# Shaping a nanobody interface against a DUF1476 protein

## The starting design and its footprint

The starting design is a 118-residue nanobody modelled against a largely helical face of a bacterial DUF1476 domain-containing protein.

Starting nanobody: EVQLVESGGGLVQPGGSLTLSCAASGFTFSGSKMAWYRQAPGKKRELVAGVLPDGLTVYMDSVKGRFTISRDNAKNSVYLQMNSLRAEDTAVYYCAAIIYRRGVIRYWGQGTLVTVSS

Target: MSSMRDRQEGFEKKYAMDEETKFKAMARRNKLLGLWAAEKLGKSGADADAYAKEVVRADFEEAGDEDVFRKVRGDFDAAGVAQTDIQIRGAMAELLITAVEQIKTS

Predicted structure:
Amino acid sequence: MSSMRDRQEGFEKKYAMDEETKFKAMARRNKLLGLWAAEKLGKSGADADAYAKEVVRADFEEAGDEDVFRKVRGDFDAAGVAQTDIQIRGAMAELLITAVEQIKTS
Amino acid sequence: EVQLVESGGGLVQPGGSLTLSCAASGFTFSGSKMAWYRQAPGKKRELVAGVLPDGLTVYMDSVKGRFTISRDNAKNSVYLQMNSLRAEDTAVYYCAAIIYRRGVIRYWGQGTLVTVSS
């Protein structure tokens, strides 16, 4: 079992999050992940925003988080970015926490 | 019961405009992802535009700059403003709701036909 899965489960229990809040947070997390990945790809400003929207667009497929992961993984591989699967999934987990906080304060 | 009812389709000349509307009921609209898809004859259904609960919008490349998706949470409605229409935009347009109910579920409307022809 990956340590990322254990961390995500701990987060969900700690915050006692309902399913709708989790779904909204995951949707917002995908924009944040896109911005994080854009930085690793050397993109800034409007280019980073455009890339983040590409990652959000990938989420409209039925595979959920795996489509988003595959999009970022594929783009990193094509660009030679040396982020591992564990690092990408770690960013996904950390940014979910950030997304939950942003939803609760907005 | 989830219901999505599209309206606003029709025949329009190239370069013209149409506004599609989708009235939604049976779920918490403000928490959903909403989208427009289209399907031309003999083609796969494809995403046209999407809008997140927080208002972030995404578009397929071929419509960027010409189409605008928007949502009105008070009216439980999503809209697609289509400008500078081209013959290749001819398709049945479907409203979709992507929501969480014991898993991620996608619901579809019945579709509204847009024909772009001189």
């Amino acid at each position: 079992m990956s340590s990322m899965r254990d961390r995500q489960e701990g987060f969900e229990k700690k915050y006692a999050m309902d399913e709708e809040t989790k779904f909204k947070a995951m949707a917002r997390r995908n924009k944040l992940l896109g911005l994080w990945a854009a930085e690793k790809l050397g993109k800034s400003g409007a280019d980073a925003d455009a890339y983040a929207k590409e990652v959000v667009r990938a989420d409209f497929e039925e595979a959920g988080d795996e489509d988003v992961f595959r999009k970022v993984r594929g783009d990193f591989d094509a660009a030679g970015v040396a982020q591992t699967d564990i690092q990408i999934r770690g960013a996904m987990a950390e940014l979910l926490i950030t997304a939950v906080e942003q939803i609760k304060t907005s | 019961e989830v219901q999505l009812v599209e309206s606003g389709g029709g025949l329009v000349q190239p370069g013209g405009s149409l506004t599609l509307s989708c009235a939604a009921s049976g779920f918490t609209f403000s928490g959903s992802k909403m989208a427009w898809y289209r399907q031309a004859p003999g083609k796969k259904r494809e995403l046209v535009a999407g809008v997140l609960p927080d208002g972030l919008t995404v578009y397929m490349d071929s419509v960027k700059g010409r189409f605008t998706i928007s949502r009105d949470n008070a009216k439980n409605s999503v809209y697609l403003q289509m400008n500078s229409l081209r013959a290749e935009d001819t398709a049945v347009y479907y409203c979709a709701a992507i929501i969480y109910r014991r898993g991620v579920i996608r619901y579809w409307g019945q579709g509204t036909l847009v024909t772009v022809s001189s």

All structures and binding changes described here are computational predictions, not laboratory measurements. Numbering runs sequentially along each chain rather than following an antibody scheme, and residues belong to the binder unless assigned to the target.

A35, L47, L52, V58, I98 and K33 surround target F60, while Y37 and R106 hydrogen-bond to its backbone. K33, Y100 and V104 cover target F23. Around these aromatic rings, salt bridges join K33 to target D59, D54 to target R28, and D61 to target R57. This design is the initial running best.

## CDR2 and the neighbouring loops

The predicted binding call for L56E+R106G is a large loss. Originally, L56 lies against target K31 and V56, and R106 bonds to the backbone of target F60. The mutant cannot be placed reliably, so losing either interaction is only a possible cause.

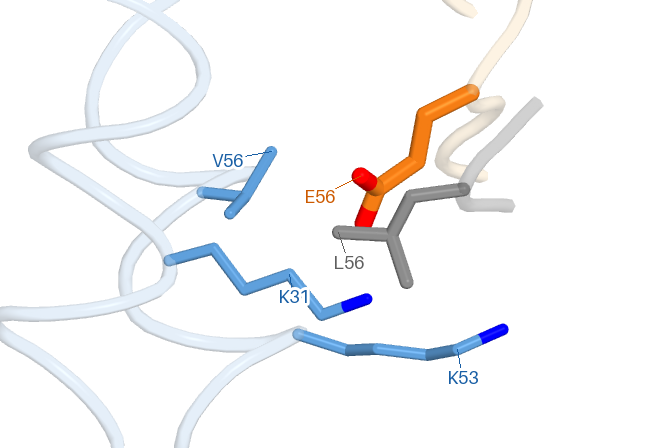
L56E beside target K31, K53 and V56, with the old side chain gray, the new one orange and target residues blue. Throughout, dashed lines are the polar contacts of just the one model drawn; the text goes by what most predictions agree on, which may be fewer bonds.

The D54G+L56I+I98V mutant's modelled engagement with the target fades. Glycine gives up the salt bridge to target R28, I56 keeps target K31 but loses target V56, and V98 touches target F23 instead of F60. Even conservative hydrophobic exchanges can thus redirect packing.

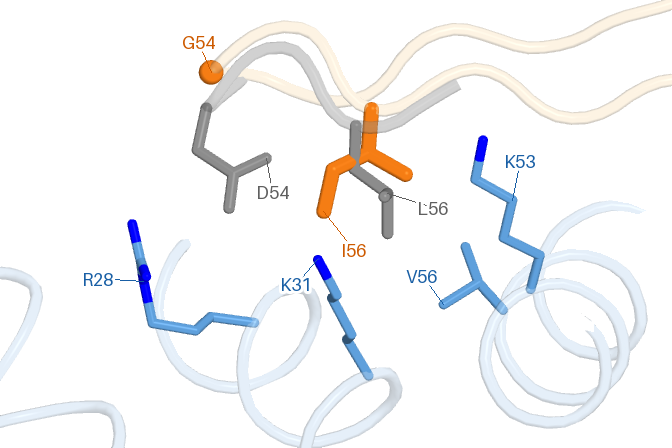
L56I and D54G with target R28, K31, K53 and V56.

With S30K+L52K+L56I in the binder, predicted affinity falls sharply. No dependable pose emerges. S30 only grazes target K24 in the running best, whereas L52 sits among target A27, V56 and F60, a nonpolar patch that plausibly resists lysine's charge.

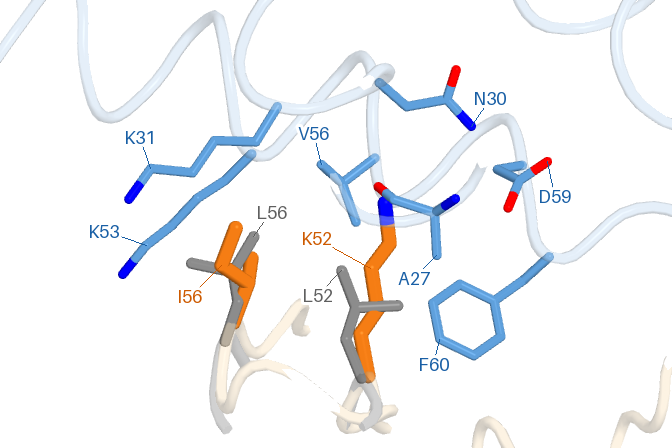
L52K and L56I, laid onto the earlier design's pose, near target A27, K31, V56 and F60.

Swapping in G50R+Y59H yields a much weaker predicted binder. Its placement is uncertain, but G50 lies just within reach of target F60, where arginine probably lacks room. Y59 bonds to target R57 through its backbone, which histidine could in principle also do.

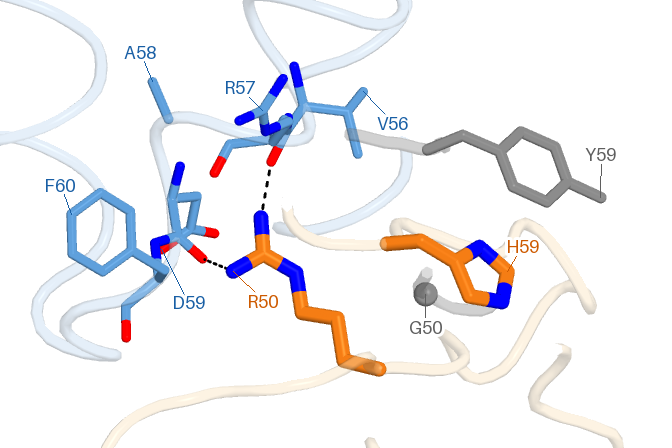
G50R and Y59H near target V56, R57 and F60.

For P53Q+I99T, the computed call is a gain, and the mutant becomes the running best. Proline's packing against target K24 gives way to glutamine's light contact with target F23, K24 and A27, while position 99 still just brushes target F23. The benefit may be indirect, since I98 now reaches target F23 and Y100 reaches target E20.

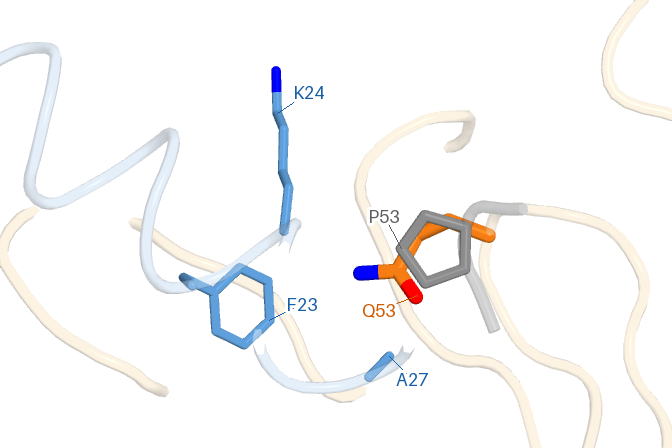
P53Q with target F23, K24 and A27.

## Around target F60 and its charged rim

Engagement is expected to fade markedly for L56D+V58D+V104I. The aspartates form salt bridges, D56 with target K31 and D58 with target R57, but abandon packing on target K53, V56 and F60. D61 also loses its bridge to target R57, while I104 keeps valine's contacts. New charge pairs apparently cannot replace this hydrophobic cover.

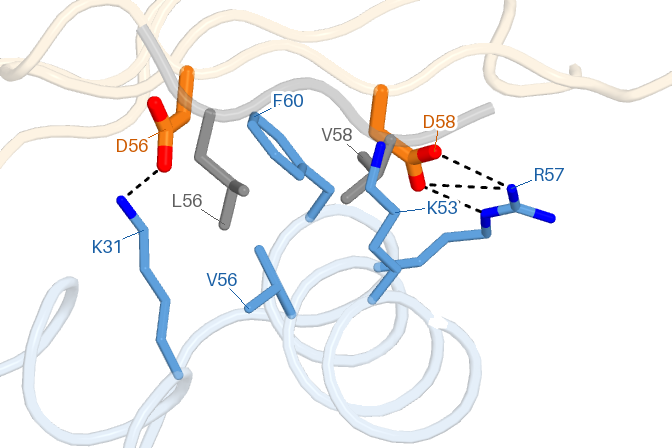
V58D and L56D with target K31, K53, V56, R57 and F60.

When K33R+A35R enters the binder, predicted affinity drops steeply. In the running best, both positions touch target F60 and K33 pairs with target D59. The mutant has no trustworthy pose, perhaps because the bulkier arginines crowd the ring.

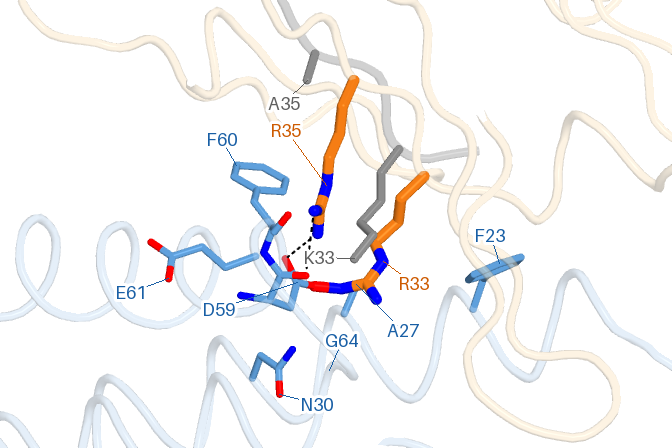
K33R and A35R near target F23, D59 and F60.

Introducing Q53D+D54A+Y59V leaves a weaker binder in the prediction. D53 loses glutamine's light contacts and A54 loses the bridge to target R28. V59 preserves the backbone hydrogen bond to target R57, which points to positions 53 and 54 as the likelier causes.

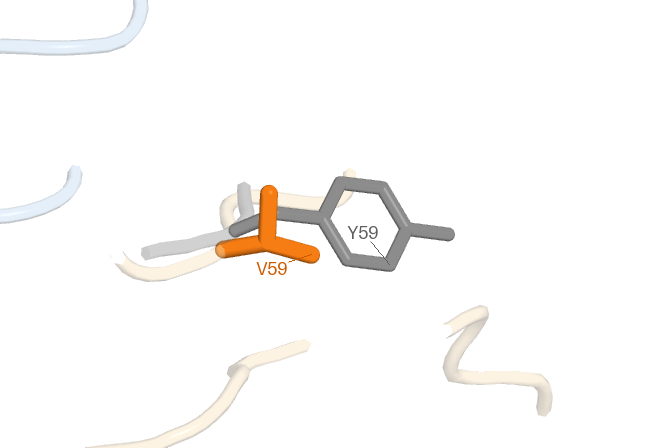
Y59V, with no target residue close enough to be drawn.

The predicted call for D54Q+V58A is a large loss. Q54 merely grazes target A27 instead of pairing with target R28. A58 retains target R57 but no longer reaches target K53, V56 or F60, suggesting that alanine is too small here.

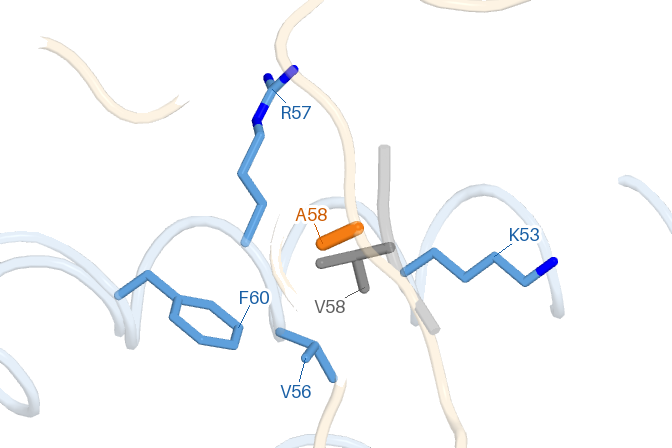
V58A with target K53, V56, R57 and F60.

The T28R+D54E mutant's modelled engagement intensifies, and both mutations join the running best. Where T28 makes no lasting contact, binder R28 lies against target E20 and forms a salt bridge with it. Binder E54 keeps the bridge to target R28 and adds packing and a bridge to target K24, plausibly through its longer reach. Either mutation may supply the gain, which comes despite I98 and V104 leaving target F23.

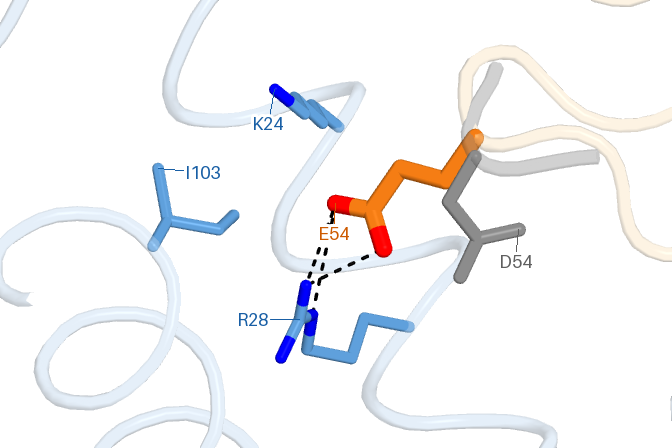
D54E with target K24, R28 and I103.

## Between target F23 and F60

With V58Y+Y100F, computed affinity falls a long way. Y58 packs and hydrogen-bonds with target R57 but forfeits valine's contacts with target K53, V56 and F60, and the backbone bond from Y59 disappears. F100 still covers target E19 and F23 and adds target E20, so an oversized residue at 58 seems the likelier problem.

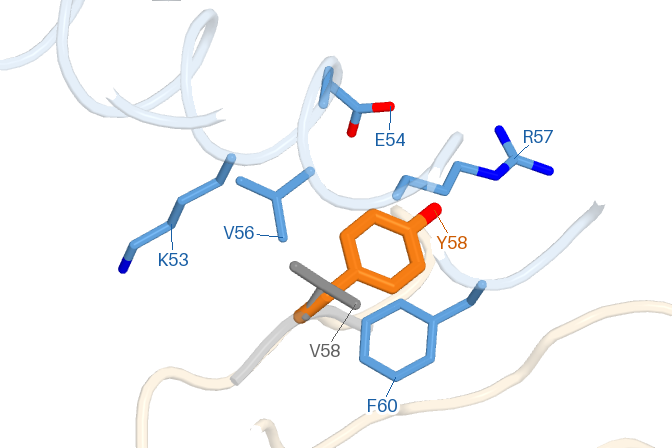
V58Y with target K53, V56, R57 and F60.

Swapping in Q53I+T99I gives a far weaker predicted binder. I53 packs more closely than glutamine against target F23 and K24, and position 99 remains marginal to target F23. Binder E54 loses its packing on target K24, and R102 its backbone bond to target E19, but these shifts do not readily explain so large a loss.

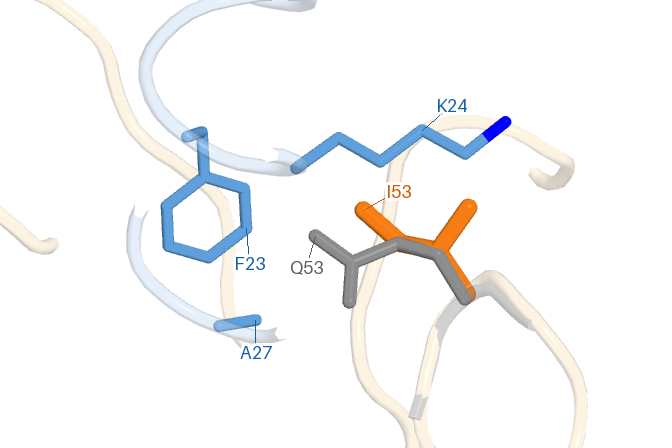
Q53I with target F23, K24 and A27.

The computed call for K33V+E54M is a heavy loss. V33 still touches target F23 and F60 but cannot pair with target D59. M54 trades the bridges to target K24 and R28 for contact with target I103. Nonpolar packing seems a poor substitute for these complementary charges.

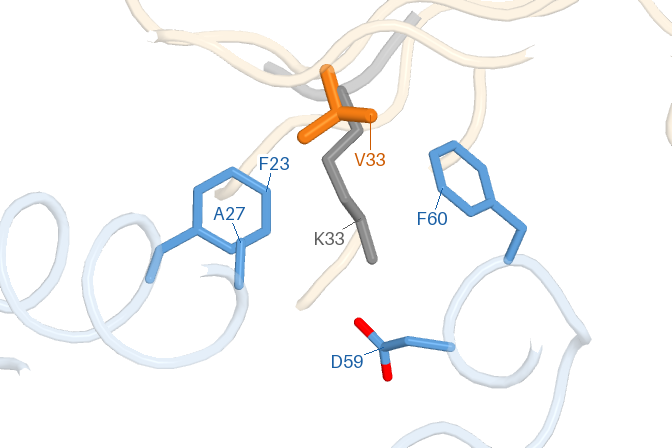
K33V with target F23, A27, D59 and F60.

Predicted engagement weakens for K33Y+E54Y. Y33 keeps the aromatic contacts, adds target A27, and replaces the salt bridge to target D59 with a hydrogen bond. Y54 rests on target A27 and R28 without glutamate's charge pairing. Keeping a polar partner for target D59 may explain why this loss is milder than the preceding one.

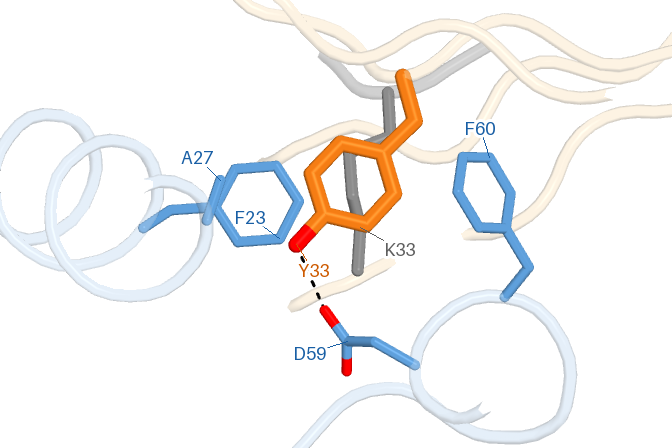
K33Y with target F23, A27, D59 and F60.

When L52T+I98R+R102T goes into the binder, predicted affinity rises, making this the running best. T52 holds target A27 and F60 while releasing target V56, and T102 loses the backbone bond to target E19. R98 exchanges packing on target F60 for target F23 and A63, and forms a salt bridge with target D59. That bridge is a plausible source of the gain, although no mutant isolates it.

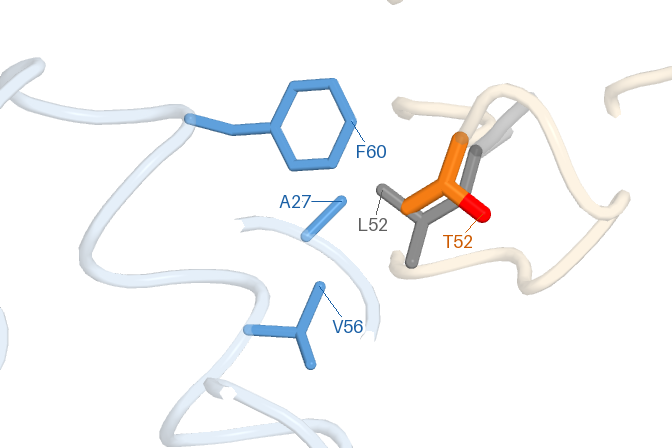
L52T with target A27, V56 and F60.

Adding G50V+Q53M+V104K produces a binder expected to be weaker. V50 packs against target F60, which glycine only skims, M53 adds target A27 to glutamine's contacts, and K104 stays on target A63. However, L47 leaves target F60, and Y37 trades its bond to that residue's backbone for packing. Although A96 and R98 gain contacts there, filling position 50 may disturb the pocket.

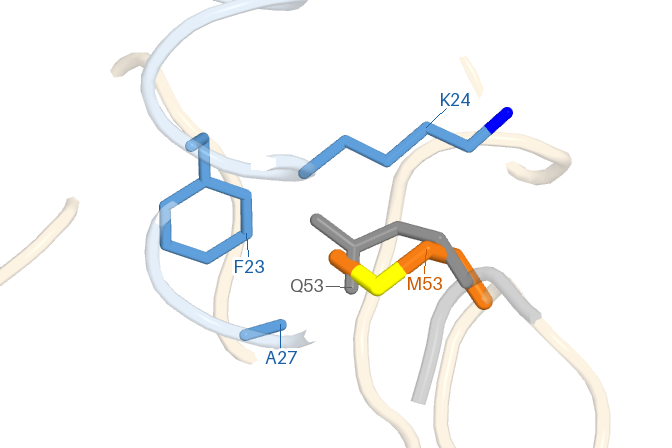
Q53M with target F23, K24 and A27.

## The interface as a whole

The best design overall carries T28R+L52T+P53Q+D54E+I98R+I99T+R102T. It is predicted to bind far better than the start, with a confidently modelled interface.

Final nanobody: EVQLVESGGGLVQPGGSLTLSCAASGFRFSGSKMAWYRQAPGKKRELVAGVTQEGLTVYMDSVKGRFTISRDNAKNSVYLQMNSLRAEDTAVYYCAARTYRTGVIRYWGQGTLVTVSS

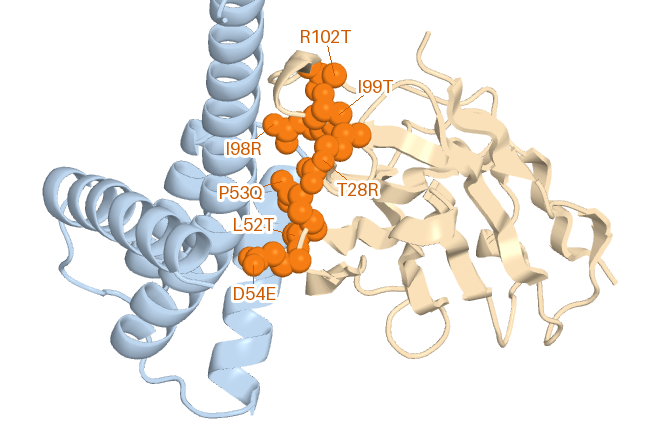
The final complex, with the target pale blue, the binder pale orange and side chains that differ from the start as orange spheres.

The predictions favor a close-fitting pocket for target F60, with small residues at 35 and 50, leucine at 47, an uncharged residue such as threonine at 52, and Y37 and R106 bonding to the target backbone. Beside it, they favor leucine at 56 and valine at 58 over target V56, while Q53 and the aromatic Y100 cover target F23.

Around this core, the favored charges complement the target's: K33 and R98 for target D59, arginine at 28 for target E20, D61 for target R57, and an acid at 54, preferably glutamate, for target R28. Because the mutations come in combinations, each positional preference remains an inference. On that basis, the predictions argue against crowding positions 35 and 50, placing charge at 52, 56 or 58, shrinking or greatly enlarging V58, and neutralizing 33 or 54.